# Editing a minibinder against an Ead/Ea22-like family protein

Target sequence: MTALNKQAQVIISDIRLKHGSGDVYAPIIRWDEFEVITGALEAAERRIAELEAREVAVKQFDDFQIVHYGGSEDYAKGYIDCQNNYNKALTATGIGVKGE

Starting binder, 93 residues: MSLARLLLRALPSASPEDRRLATRLVLIIQIFRAVQKELKRNYKRALKKAKKKGDKREIKRLKRNFKREFRIYKRYQKRAERLFRRLAKHFKN

Structure prediction before any mutation:
Amino acid sequence: MTALNKQAQVIISDIRLKHGSGDVYAPIIRWDEFEVITGALEAAERRIAELEAREVAVKQFDDFQIVHYGGSEDYAKGYIDCQNNYNKALTATGIGVKGE
Amino acid sequence: MSLARLLLRALPSASPEDRRLATRLVLIIQIFRAVQKELKRNYKRALKKAKKKGDKREIKRLKRNFKREFRIYKRYQKRAERLFRRLAKHFKN
Repeated sequence: MTALNKQAQVIISDIRLKHGSGDVYAPIIRWDEFEVITGALEAAERRIAELEAREVAVKQFDDFQIVHYGGSEDYAKGYIDCQNNYNKALTATGIGVKGE
Repeated sequence: MSLARLLLRALPSASPEDRRLATRLVLIIQIFRAVQKELKRNYKRALKKAKKKGDKREIKRLKRNFKREFRIYKRYQKRAERLFRRLAKHFKN
């Protein structure tokens, strides 16, 4: 269980305790709890954007194949060259190449 | 489709990092849902009391505060849900 998971459980428990207090004007979560949660959300967003950037590189390779290699005699040679460039781009970004 | 069902379908194929990220997003969504639910309950109770007293100033204050706070938490919940769906698309490859 990560530190965030423990913090989330504490926050959920605190919300339930406040519900039982009867104080309808008390803050539902503390400002420090809110900042932890929103900070974790921002970190997740940055990480997802990094993953999507790697996916866009793969998609651009696929779009290039569609535009340049549909049905011609040069298709096999161009496909092999693009595959090698794709593998190099994945290696340069630090993404492992699946199955070669 | 519920987030739990999406998680169950995607998690077996996800990397350990992706699993941790998906779990974190689900926890964040659950927290903001719980906050919204409790805010609604508190608002309803306070509004009922203010209406019994005929306190129009308190009624306006309660509505204004509820709208402001609820919008903030709903926006963060929706942002976290959008991030989870973006991450789930990545799992499919």

The target is an Ead/Ea22-like family protein from Enterobacteriaceae, and this sequence may be just one domain of it. Every structure and outcome described here is a computational prediction, not a measurement.

The site is a largely nonpolar helical surface with a loop at one end. Helix 2 of the starting binder lays I28, I31 and F32 against target residues including I12, F34, I37 and L41, then continues toward the target loop carrying H19, V24 and I28. Binder helix 3 runs alongside, meeting target T38, L41, I48 and L51 and forming salt bridges with target E45 and E52.

Each trial edits the best design so far, called the reference, and is compared with it. Edits always refer to binder positions.

## Trial 1: R20E

R20E is predicted to leave binding about the same. In helix 2, the arginine has no steady partner, whereas the glutamate touches target M1 and hydrogen-bonds to target N5 and the T2 backbone. Exposed hydrogen bonds compete with water, which may be why these add so little. The starting design remains the reference.

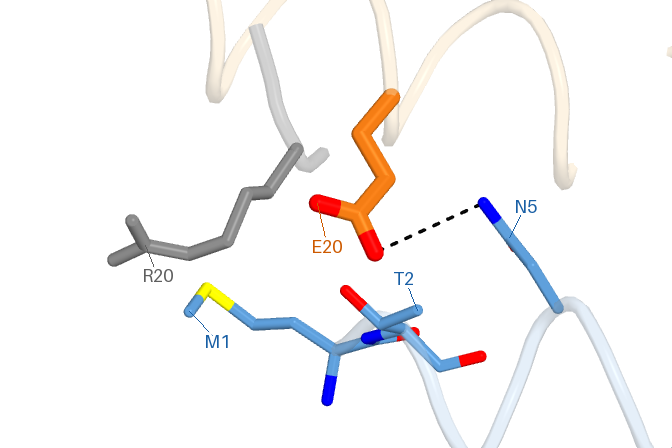
R20E near target M1, T2 and N5, with the old side chain gray, the new one orange and target residues blue. The close-ups each come from a single predicted structure, whose polar contacts are dashed; a bond that most other predictions lack is treated as absent in the text.

## Trial 2: E58L

The predicted effect of E58L is neutral. The helix 3 glutamate hydrogen-bonds to target Y25, which a leucine side chain cannot do, and the replacement only grazes that residue. The binder shifts, and its R41 loses a hydrogen bond to target H19. Neither bond appears essential, and the edit is dropped.

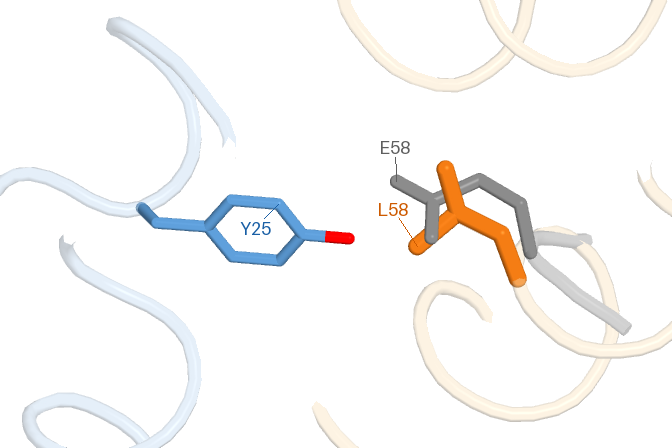
E58L beside target Y25, with the old binder overlaid on the new pose.

## Trial 3: D18E and H90I

With D18E and H90I together, the modelled interaction gets stronger. Position 18, in helix 2, only brushes target L51 with either acid. In helix 3, H90 rests on target L51, while I90 reaches both L51 and E52. Isoleucine plausibly suits the leucine and the carbon stem of the glutamate, but the pose also moves and neither edit is tested alone. Both enter the new reference.

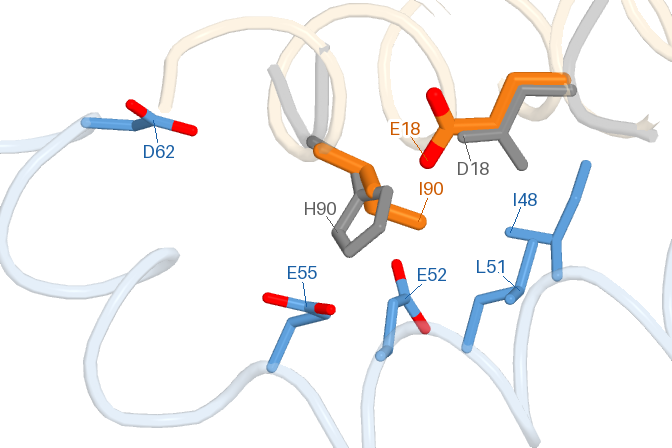
H90I and D18E with target I48, L51, E52, E55 and D62, the old binder overlaid on the new pose.

## Trial 4: R24D

R24D is predicted to be harmless but brings no gain. Both side chains lie against target L4 from helix 2, so this contact seems indifferent to charge. The pose shifts and binder L27 picks up target A8, but the reference keeps R24.

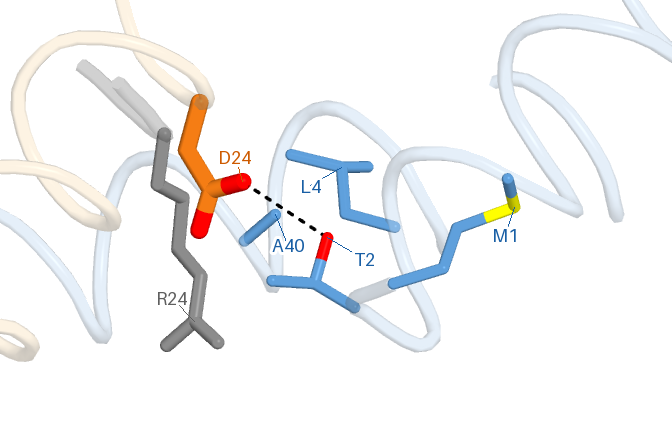
R24D among target M1, T2, L4 and A40.

## Trial 5: A4W

After A4W, the modelled interaction is about as strong as before. Neither alanine nor the much larger tryptophan finds a lasting partner from this spot in helix 1, and the shifted pose separates binder Y76 from target L41. A4 stays.

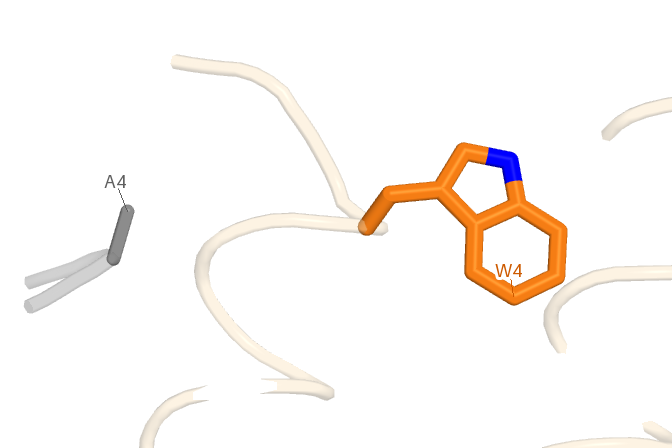
A4W, with the old binder overlaid on the new pose and no target residue close enough to draw.

## Trial 6: R85L and N93R

Combining R85L and N93R makes little difference to predicted binding. Position 85, in helix 3, has no regular contact either way. At the binder's tail, N93 skims target E55, and R93 forms a salt bridge with it. Meanwhile binder E58 loses its hydrogen bond to target Y25 and binder Y76 leaves target L41, so gains and losses may cancel. Neither edit is kept.

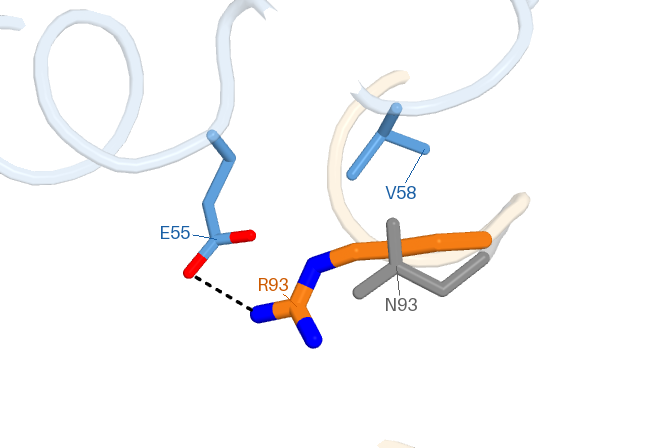
N93R near target E55 and V58, with the old binder overlaid on the new pose.

## Trial 7: L7A

L7A has essentially no predicted effect. The helix 1 leucine makes only glancing contact with target C82, and alanine has no consistent contact. The pose moves, but there is apparently little here to lose. The reference is unchanged.

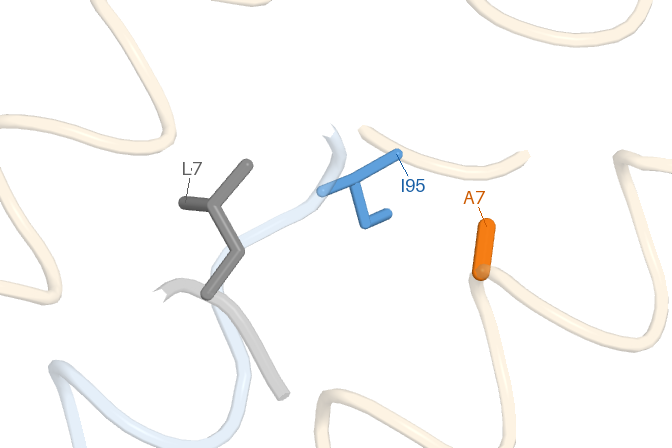
L7A near target I95, with the old binder overlaid on the new pose.

## Trial 8: L6Y and R19S

The pair L6Y and R19S is predicted to neither improve nor impair binding. Position 6 in helix 1 and position 19 in helix 2 lack steady target contacts before and after, which probably explains the result despite a shifted pose. Both edits are set aside.

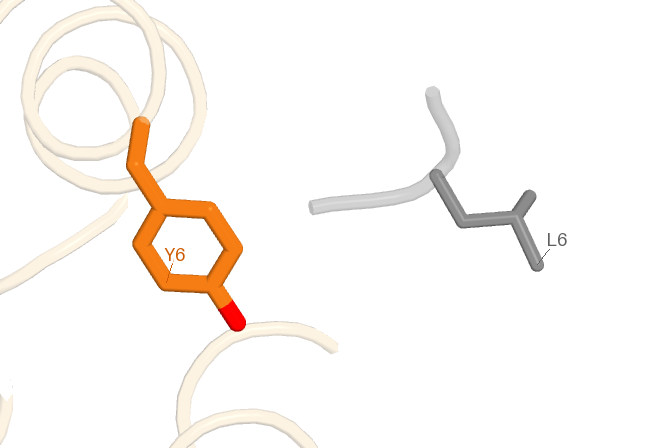
L6Y, with the old binder overlaid on the new pose and no target residue within drawing range.

## Trial 9: L21N and E38G

For L21N with E38G, the predicted effect is roughly neutral. Both sit in helix 2. L21 lies against target A44 and R47, while asparagine scarcely reaches R47. E38 touches target I15, H19 and I28 and hydrogen-bonds to H19, while glycine retains only a trace of the I28 contact.

These losses look costly, but in the shifted pose binder R24 hydrogen-bonds to target N5 and binder L27 meets target A8 and Q9, perhaps compensating. The reference retains L21 and E38.

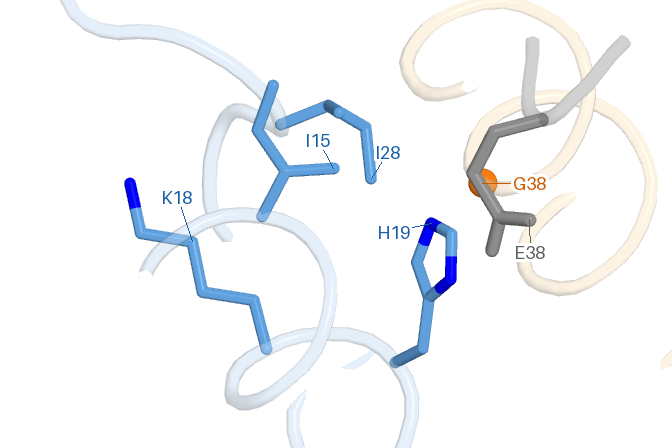
E38G with target I15, K18, H19 and I28.

## Trial 10: A4L and K92N

A4L and K92N leave the modelled interaction much as it was. Like tryptophan, leucine at position 4 finds no steady partner. At the end of helix 3, K92 has none either, and asparagine merely brushes target Q83 as the pose shifts. Neither is carried forward.

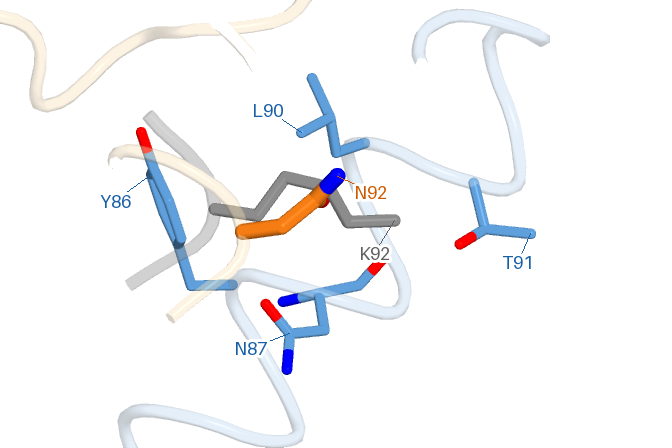
K92N with target Y86, N87, L90 and T91, the old binder overlaid on the new pose.

## Trial 11: L6I

Predicted binding holds level with L6I. The pose moves, but leucine, tyrosine and now isoleucine all lack a stable contact at this helix 1 position, suggesting that it lies outside the working interface. L6 remains.

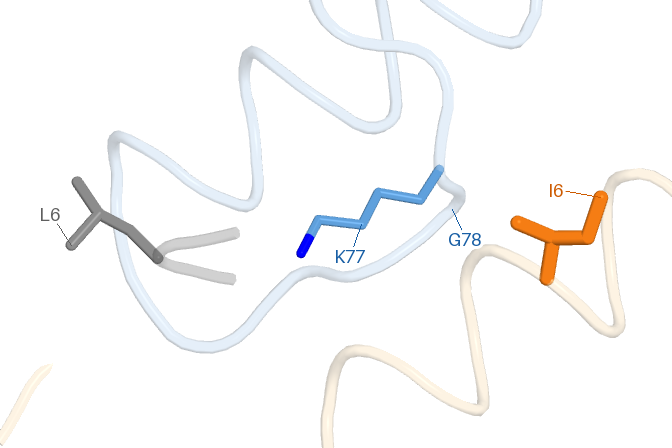
L6I near target K77 and G78, with the old binder overlaid on the new pose.

## Trial 12: E17R

E17R is predicted to be harmless, though no help. The glutamate, early in helix 2, forms a salt bridge with target R47, and arginine puts a like charge there instead. The pose adjusts and binder L25 meets target A44. Water and side-chain flexibility may soften the repulsion at this edge of the site. E17 is retained.

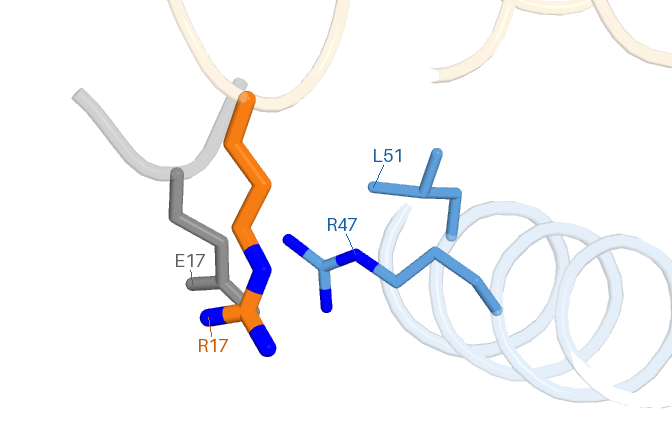
E17R beside target R47 and L51.

## Trial 13: A34E

With A34E, the modelled interaction gets neither stronger nor weaker. In the middle of helix 2, alanine hardly reaches target I15, whereas glutamate rests on it and pairs with target R16. The shifted binder gains contacts with target A8 and I11, while its Y76 loses target L41. The contacts do not explain the lack of benefit, and A34 stays.

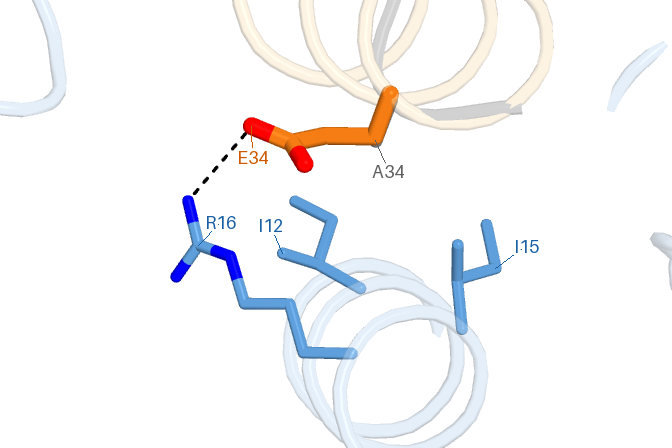
A34E with target I12, I15 and R16, the old binder overlaid on the new pose.

## Trial 14: L8R

L8R produces no clear change in predicted binding. It puts a charge in place of a nonpolar side chain in helix 1, and the pose shifts, but neither residue engages the target consistently. The edit is discarded.

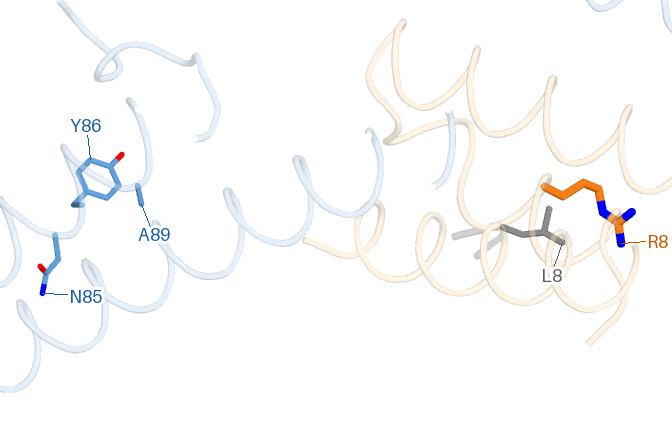
L8R near target N85, Y86 and A89.

## Trial 15: N42R

N42R is predicted to improve binding by a large margin. From the far part of helix 2, asparagine touches only target V24. Arginine extends along the target loop, contacting G20, G22 and V24 and hydrogen-bonding to the backbone of D23 and A26.

Its long side chain ends in several hydrogen-bond donors, a good match for a loop's free carbonyl oxygens. That fit probably outweighs the like charge of nearby target K18. The pose also shifts, bringing binder R24 to target N5 and binder L27 to target A8 and Q9, although similar gains accompany no improvement in trial 9. This design becomes the reference.

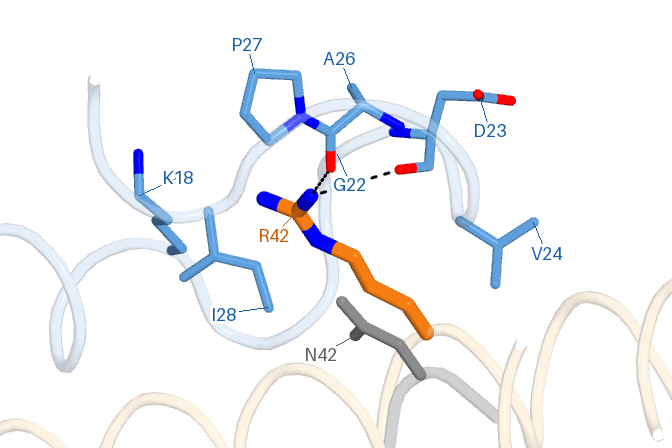
N42R among target K18, G22, D23, V24, A26, P27 and I28.

## Trial 16: N65Y and L83A

The net predicted effect of N65Y and L83A is close to nil. Both are in helix 3. N65 touches target Y25, and tyrosine adds target V24 and a hydrogen bond to the Y25 backbone. L83 sits against target L41, E45 and I48, which alanine can hardly reach. A gain at the loop may offset a loss on the helix, but the pair cannot establish that. Neither edit is adopted.

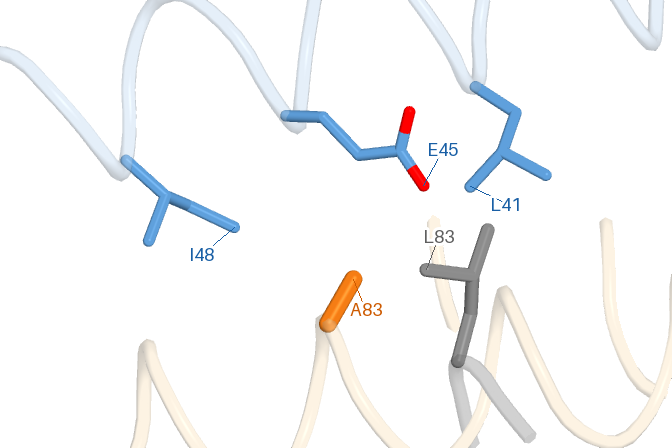
L83A facing target L41, E45 and I48.

## Trial 17: V35L

V35L is predicted to be helpful. In the reference, this helix 2 valine contacts target I28 and I29, and leucine reaches target I15 as well. One extra carbon likely fills the space among these isoleucines more completely. Binder R42 gains target I28 and binder Y76 regains target L41, while binder L39 and Y73 lose target I28 and F34, respectively. L35 joins the reference.

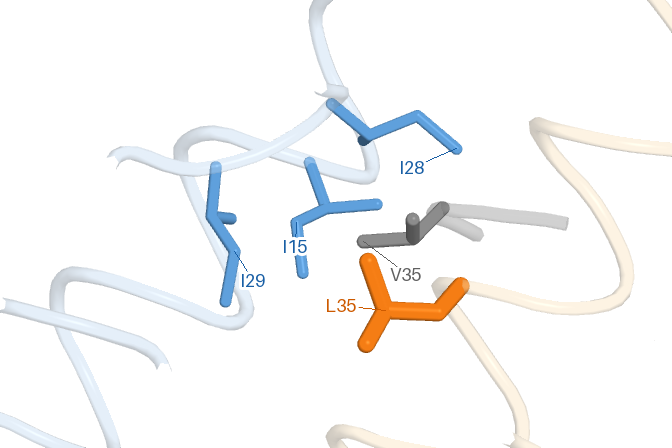
V35L against target I15, I28 and I29.

## Trial 18: A34L and K92N

Together, A34L and K92N leave predicted binding about where it was. A34 now touches target I15, and leucine extends the contact to target I12 and R16. Position 92 has no steady partner with either residue. Binder R45 loses its hold on target H19 and G20, possibly offsetting the added packing. The edits are not kept.

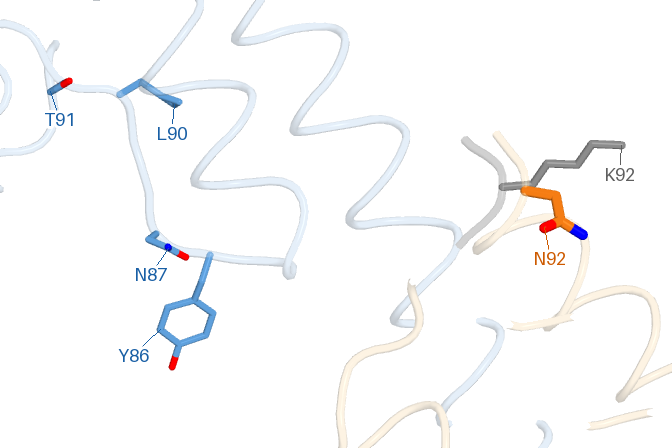
K92N with target Y86, N87, L90 and T91.

## The final design

The best design overall carries D18E, V35L, N42R and H90I. Its modelled interaction is far stronger than that of the start, and its interface is predicted with confidence.

Final sequence: MSLARLLLRALPSASPEERRLATRLVLIIQIFRALQKELKRRYKRALKKAKKKGDKREIKRLKRNFKREFRIYKRYQKRAERLFRRLAKIFKN

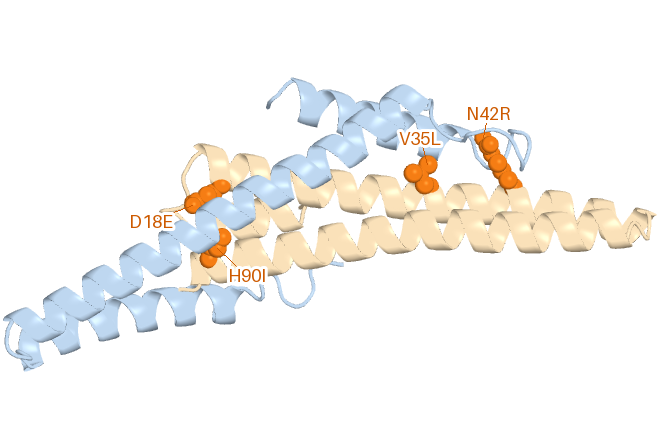
The final complex, with the target pale blue, the binder pale orange and side chains that differ from the start shown as orange spheres.

## What this target wants from a binder

The predictions favor arginine at binder position 42, donating hydrogen bonds to the backbone of target D23 and A26, and leucine at 35, nestled among target I15, I28 and I29. Isoleucine at 90, against target L51, is favored too, though only as a pair with E18.

The modelled core is nonpolar: binder L27, I28, I31 and F32 cover target A8, I12, F34, I37 and L41, while binder Y76, L83 and L87 follow the target helix from F34 to I48. Basic binder residues R79 and R86 complement target E45 and E52. Apart from L83, these positions are never edited, so their importance is inferred from contacts alone.

No trial is predicted to be clearly harmful, so the cautions concern wasted effort. The predictions give no reason to edit helix 1, enlarge position 34, or pursue salt bridges with target R16 and E55. Avoid judging an edit by new contacts alone, since the clearest predicted gains come where a side chain fits the target's loop backbone or fills its isoleucine cluster.